The target was the Ricin B lectin domain-containing protein from Agaricus bisporus.

Target sequence: MIITHTAMAQSQWLTNGTFLIASRTNGNQVLAVQDGRLTTGVSIVVTNTQSTQNGAAIWSYHFDNMLINKRSGLALSVRRINATSGVSPGTKVVQEHINTNPTGMVQEWNYFAATGQIHPSFAGDSCITAGSQLNRGVATIERCVAGRVEQSWTVVALPS

Starting binder: MKLIKSFEFEFEGKKYTVNVYQKPGKKDTLYLIVTQDGGHMPIFIKVKKGNVEFQEASEELLKAILKEVKKNLKTPEEIYFIKLFA

The two are predicted to dock like this:
């Protein structure tokens, strides 16, 4: 058997409208701003869709791969280790103001529907990972592991 | 993205902050992020020559924003971008 890969996968966000980012570990759990809070630095968590209110689990795609929370107006973000690369495994996913200075935040994300993985645009071996109930569902960046369901997400379009 | 210009203006009694960005390697595109006080969803505008994409704004507000951006792109470093607003 000969397996050949000649094409790079393209990021597959819904670029129009709004959506949920549902965990494939449990179809009723989605990425949301913890407690619907409006402030910077607040964790992004996996939580029950019935527990979210006022748009805290609703995201939209803007510009080149930024995800903006409908409730807070803040961007899905992870703090960088350094200016050029480097997101340390275990780093919490948070919301922050859109930061166009490359030394501060990772705010551009690629989504690949076949694996369900969500990567920083510059770090294809790092994956948004669903938090456990013991950590109140806090999402983190972790090294990507093929087939790891906690790193597998479905983008669910919402009616306009 | 590199911030090129930041300014405020008022439209219909509301104050807006306009941030104008360029992304390295995309010299034919400006990215506008327009905010209000009070936790509102930002207005996102992508300007290319002959094409404007926007979300979260009325056409009237969009026209006002674009007019203000053109007014505010006046320095030698900024004049290069005026061609995008043809």

Every structure and binding outcome here was predicted by computer, and none was measured.

In terms of predicted binding, Met1Tyr + Lys23Ala made the binder far inferior to the starting design. Both positions lay in binder loops: Met1 had rested against the target's Phe63 and Thr100, while Lys23 had formed a salt bridge with its Asp64. Alanine cannot supply that charge, which may have contributed, but the variant could not be placed reliably on the target. The starting design remained the current lead.

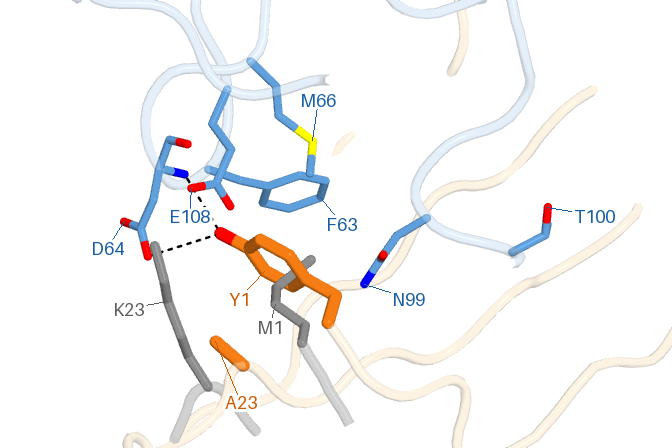
Met1Tyr + Lys23Ala near target Phe63, Asp64 and Thr100, with old side chains in gray, new ones in orange and target residues in blue. Throughout, dashed lines are the polar contacts of just the one model drawn; only those that persist from model to model count as bonds in the text.

With Lys23Tyr + Lys46Arg included, the binder was expected to underperform the current lead. Tyr23 still reached the target's Asp64, but a hydrogen bond replaced the salt bridge, and Arg46 in the fourth strand only grazed target Phe63. A neutral side chain was plausibly a poorer partner for aspartate than a positive one.

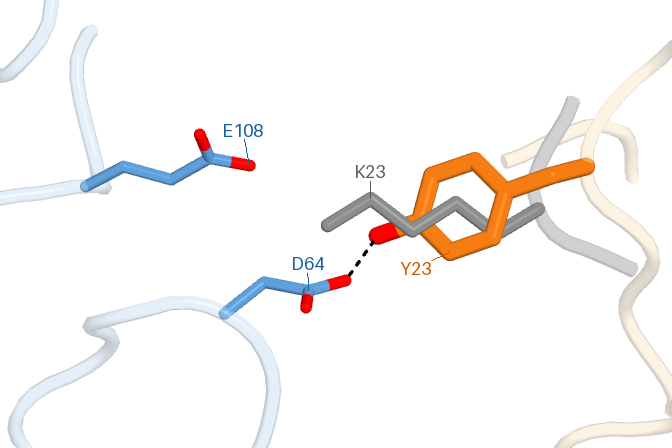
Lys23Tyr beside target Asp64 and Glu108.

Binding was modelled for Asn19Met + Phe44Leu, and the pair helped. Leu44, in the fourth strand, nestled against the same target residues as the phenylalanine had: His62, Phe63, Ile68 and Ile98. Position 19, in the second strand, made no lasting contact either way. Elsewhere, binder Tyr31 and His40 gained hydrogen bonds to target Asp64 and the Arg71 backbone, respectively, while binder Lys23 and Met41 lost some packing. Leucine may have fitted this largely hydrophobic patch more comfortably, though its effect was not isolated. This variant became the current lead.

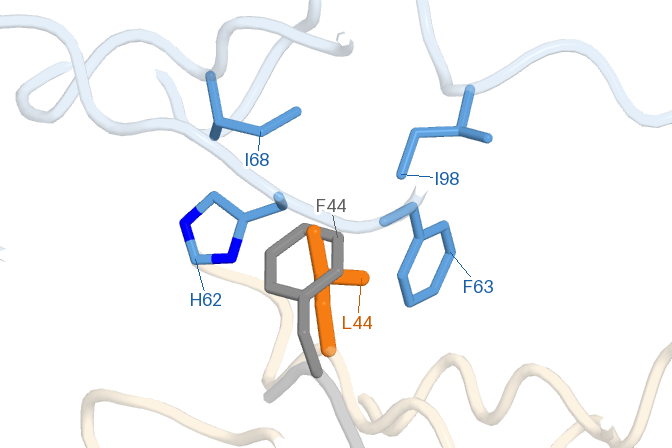
Phe44Leu among target His62, Phe63, Ile68 and Ile98.

The computed verdict on His40Asn + Gln55Lys + Ala86Asn was that binding worsened. Among these loop substitutions, Asn40 kept the hydrogen bond to the target's Arg71 backbone but lost contact with its Ser72. Lys55 added a hydrogen bond to the target's Thr15 backbone, and position 86 stayed out of the interface. Binder Lys26, however, lost its salt bridge to target Asp64, and binder Ile33 its contact with target Phe63, losses that perhaps outweighed the new bond.

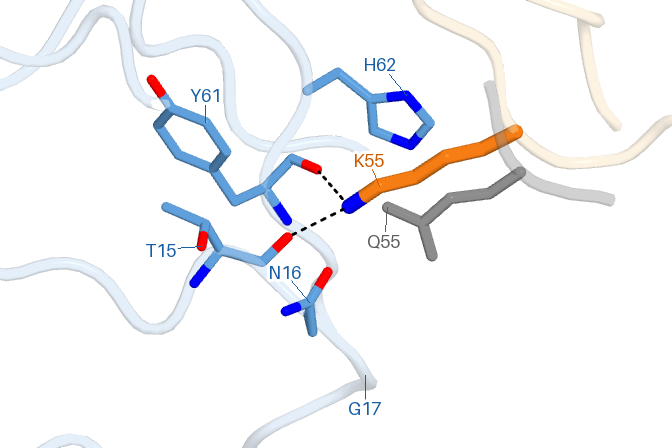
Gln55Lys near target Thr15, Tyr61 and His62.

For binding the target, Tyr21Ala + His40Asn + Ala57Val was predicted to be superior to the current lead. Ala21, in the second strand, gave up most of the tyrosine's contact with target Thr100, and the backbone hydrogen bond to that threonine passed from binder Met1 to Leu3. Asn40 again held the target's Arg71 backbone, while loop residue Val57 made no lasting contact. Removing a bulky ring may have let the binder's first strand settle differently, but no single substitution could be credited. All three were carried forward.

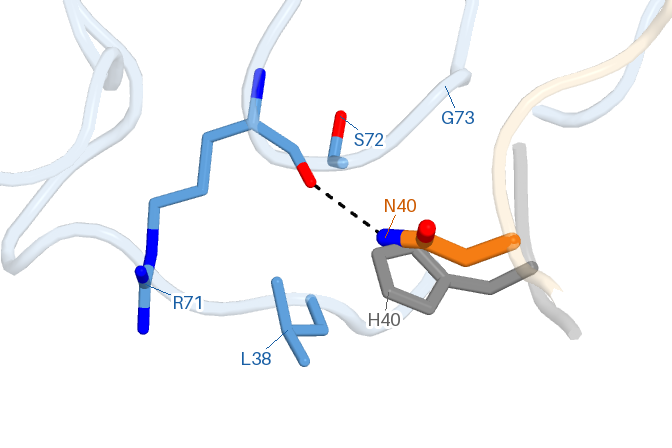
His40Asn beside target Arg71, Ser72 and Gly73.

As long as it carried Lys2Tyr + Ile33Leu + Ile45Phe, the binder was expected to fall far short of the current lead. Ile33, in the third strand, had lain against target Phe63 and Ile98, whereas Lys2 and Ile45 had only brushed the target. No dependable complex emerged. Altered branching at position 33 or extra bulk at 45 might have disturbed the binder's sheet.

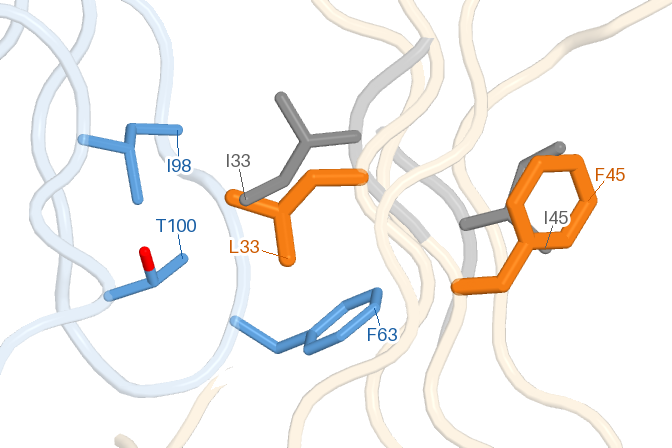
Ile33Leu + Ile45Phe near target Phe63, Ile98 and Thr100.

When Tyr31Ile + Leu44Trp + Glu56Gln was evaluated, it hurt predicted binding badly. In the third strand, Tyr31 had leaned on target Phe63 and hydrogen-bonded to Asp64, a bond isoleucine's side chain cannot make. Loop residue Glu56 had formed a salt bridge with target Lys70, which requires a charge, and tryptophan may have been too large for Leu44's place. With the variant's placement uncertain, any of these could have mattered.

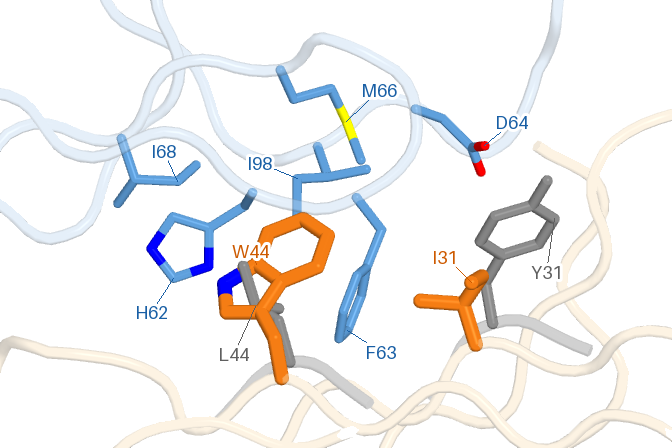
Leu44Trp + Tyr31Ile near target His62, Phe63, Asp64, Ile68 and Ile98.

The verdict for Lys2Arg + Lys83Tyr was that predicted binding held steady. Arg2, in the first strand, skimmed target Thr100 just as lysine had, and position 83 in the second helix stayed clear of the interface. Neither substitution was kept.

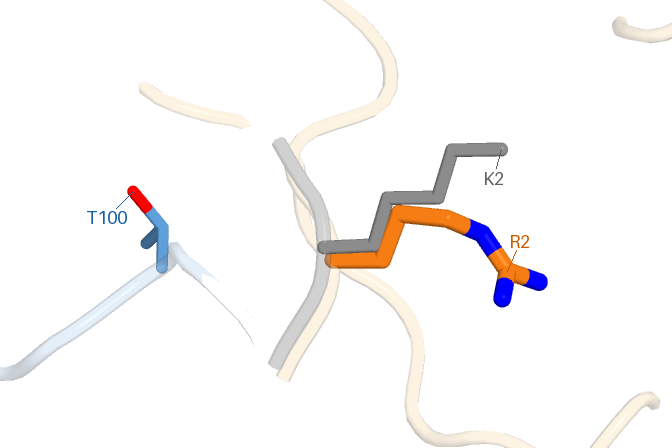
Lys2Arg beside target Thr100.

In modelled binding, Met1Phe + Ile33Val left the binder far inferior to the current lead. Phe1 retained the methionine's contacts with target Phe63 and Met66 and added Thr100. The shorter Val33 still met target Phe63 but no longer reached Ile98. Extra contact at the binder's tip apparently could not offset thinner hydrophobic packing in the sheet, although the new ring might itself have been unfavorable.

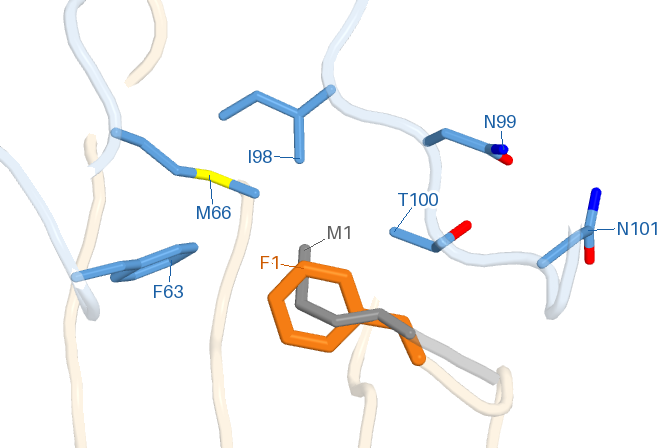
Met1Phe near target Phe63, Met66 and Thr100.

With Asn40Asp + Leu44Asp + Glu56Pro in place, the binder was predicted to trail the current lead by a wide margin. It also sat differently on the target. Asp44 hydrogen-bonded to target His62 and the Phe63 backbone but abandoned Ile68 and Ile98. Asp40 lost the bond to target Arg71, and Pro56 the salt bridge to target Lys70. The new polar contacts seemed a poor exchange for those given up.

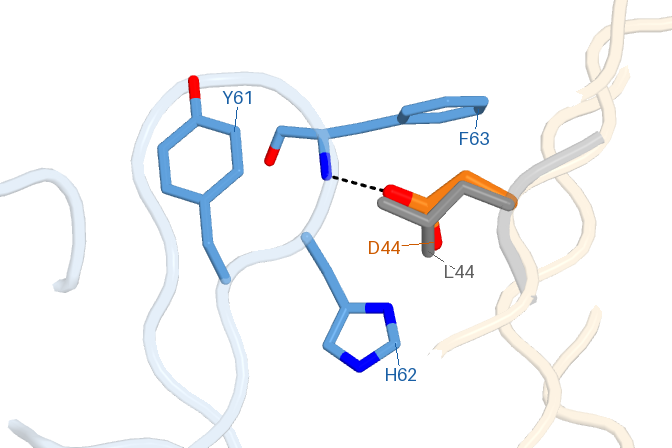
Leu44Asp near target Tyr61, His62 and Phe63, with the old binder laid onto the new pose.

Binding was computed for Leu32Met + Leu44Glu, which hurt it severely. Leu32, in the third strand, had made only glancing contact with target Phe63, while Leu44 had covered the hydrophobic patch. The variant had no trustworthy docked arrangement, but the cost of burying a carboxylate against nonpolar side chains offered a likely explanation.

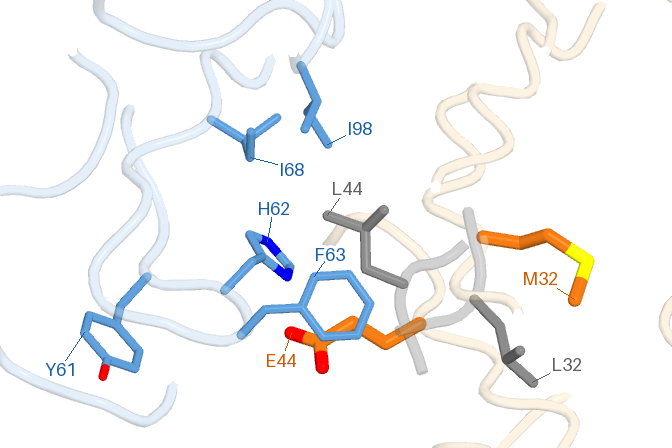
Leu44Glu + Leu32Met near target His62, Phe63, Ile68 and Ile98.

For Lys14Arg + Gly39Val + Lys63Asn, the predicted verdict was improved binding. These binder positions lay in the second strand, a loop and the first helix, and none engaged the target consistently before or after. Elsewhere, binder Met1 gained a backbone hydrogen bond with target Asn101, binder Asn40 met target Ser72, and binder Met41 traded target Gly73 for His62. The effect was presumably indirect, and the contacts did not reveal its cause. This variant became the current lead.

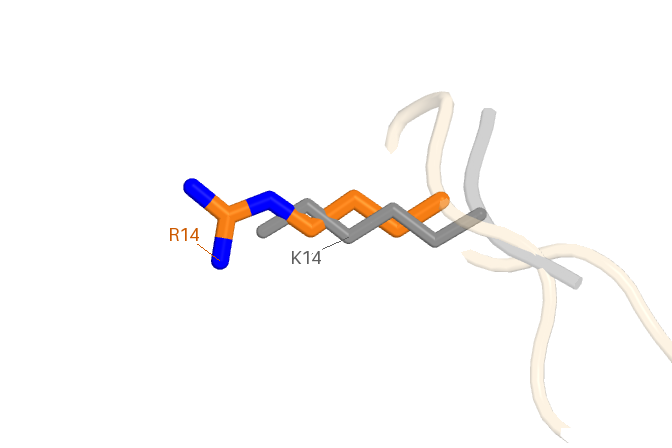
Lys14Arg, with no target residue close enough to be drawn.

As a partner for the target, the Met1Tyr + Leu3Asn + Leu44Thr variant was predicted to be far inferior to the current lead. Tyr1 lay against target Phe63 and Thr100, but the backbone hydrogen bonds from binder positions 1 and 3 disappeared. Thr44 hydrogen-bonded to target His62 while losing Ile68 and Ile98, and binder Glu56 lost its salt bridge. Threonine was probably too small and polar to stand in for leucine, though the other losses may have mattered as much.

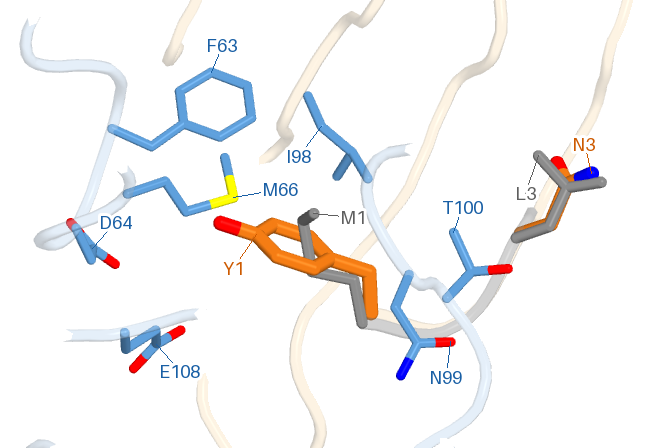
Met1Tyr + Leu3Asn near target Phe63, Met66 and Thr100.

Carrying Lys2Arg + Lys27Pro + Phe54Tyr, the binder was expected to track the current lead closely. Position 2 again only brushed target Thr100, and loop positions 27 and 54 had no persistent contact in either form. The current lead stayed as it was.

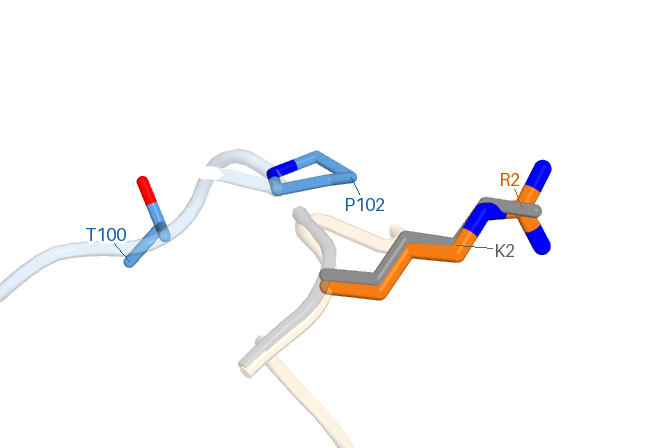
Lys2Arg near target Thr100 and Pro102.

Binding was modelled for Ile4Leu + Lys27Pro + Asn51Gln, which neither helped nor hurt. These positions, in the first strand, a loop and the fifth strand, all stayed outside the interface. Binder Met1 lost its backbone bond to target Asn101 and binder Lys23 its packing against target Asp64, but the salt bridge survived, perhaps limiting the cost. The substitutions were not retained.

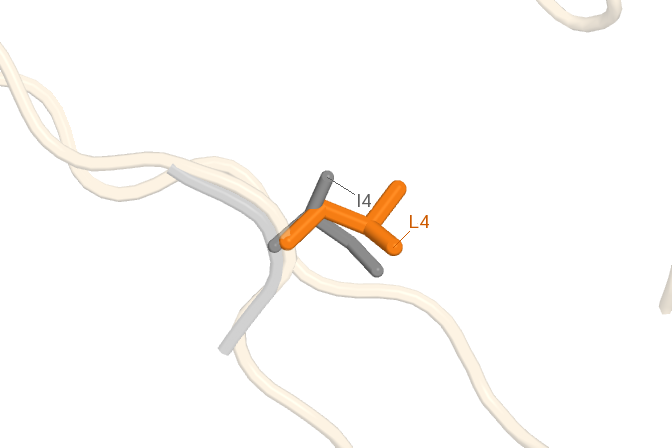
Ile4Leu, with no target residue near enough to be shown.

The computed verdict on Leu44Asn + Ile45Trp was much worse binding. These fourth-strand substitutions put a polar amide where leucine had met the hydrophobic patch, and a large ring where isoleucine had grazed target Phe63. The prediction did not settle on a reliable complex, so lost packing and crowding remained only possible explanations.

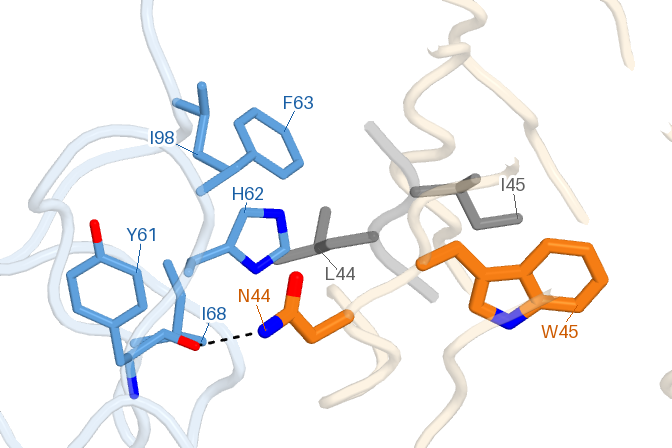
Leu44Asn + Ile45Trp near target His62, Phe63, Ile68 and Ile98.

In terms of expected binding, Leu3Arg + Lys23Glu put the binder far below the current lead. Arg3 preserved the backbone hydrogen bond with target Thr100. Glu23, however, lost the salt bridges that lysine had made with target Asp64 and Glu108. Charge repulsion was a likely contributor, and new contacts from binder Met1 and Met19 to target Thr100 evidently did not compensate.

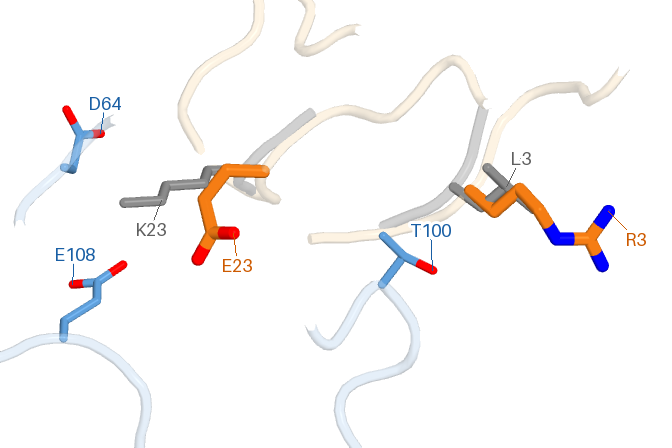
Lys23Glu + Leu3Arg near target Asp64, Thr100 and Glu108.

With Lys23Glu + Tyr31Asn + Leu44Phe included, the binder was predicted to underperform the current lead greatly. This time Glu23 sat close to the like charges of target Asp64 and Glu108. Asn31 still touched target Phe63 but lost the tyrosine's hydrogen bond to Asp64, and the backbone bonds from binder Met1 and Leu3 vanished. Phe44 covered the same patch as leucine, suggesting that hydrophobic contact alone could not rescue mismatched charges nearby.

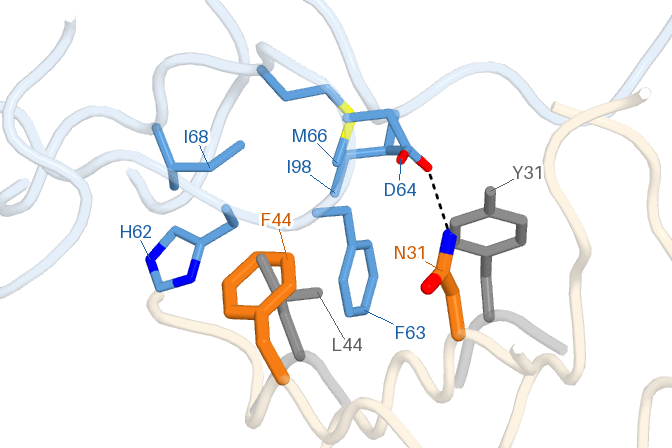
Leu44Phe + Tyr31Asn near target His62, Phe63, Asp64, Ile68 and Ile98.

The best design overall combined Asn19Met + Phe44Leu, Tyr21Ala + His40Asn + Ala57Val and Lys14Arg + Gly39Val + Lys63Asn. It was predicted to bind far better than the starting design, with a confidently modelled interface.

Final binder: MKLIKSFEFEFEGRKYTVMVAQKPGKKDTLYLIVTQDGVNMPILIKVKKGNVEFQEVSEELLNAILKEVKKNLKTPEEIYFIKLFA

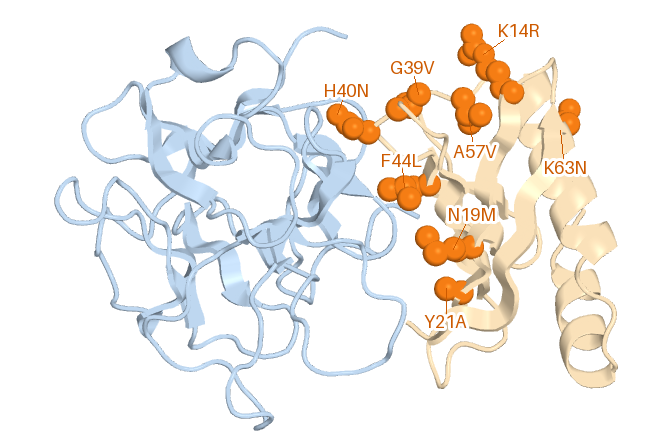
The whole final complex, with the target in pale blue, the binder in pale orange and side chains that differ from the start as orange spheres.

For this target, the predictions favored a hydrophobic center: binder Leu44 against target His62, Phe63, Ile68 and Ile98, supported by binder Ile33 and Tyr31, whose hydroxyl also suited target Asp64. Around it they favored complementary charges, with binder Lys23 meeting target Asp64 and Glu108, binder Lys26 and Lys46 joining it at Asp64, and binder Glu56 facing target Lys70. At the edges, the amides of binder Asn40 and Gln55 and the backbones of Met1 and Leu3 hydrogen-bonded to the target's main chain.

The predictions disfavored variants with a polar, acidic or oversized residue at binder position 44, no positive charge at 23, an aromatic ring at 1, or a replacement for Tyr31 or Ile33. Because substitutions always came in groups, these were patterns rather than isolated effects. The most consistent pointed to a medium-sized hydrophobic side chain at 44 and a positive one at 23.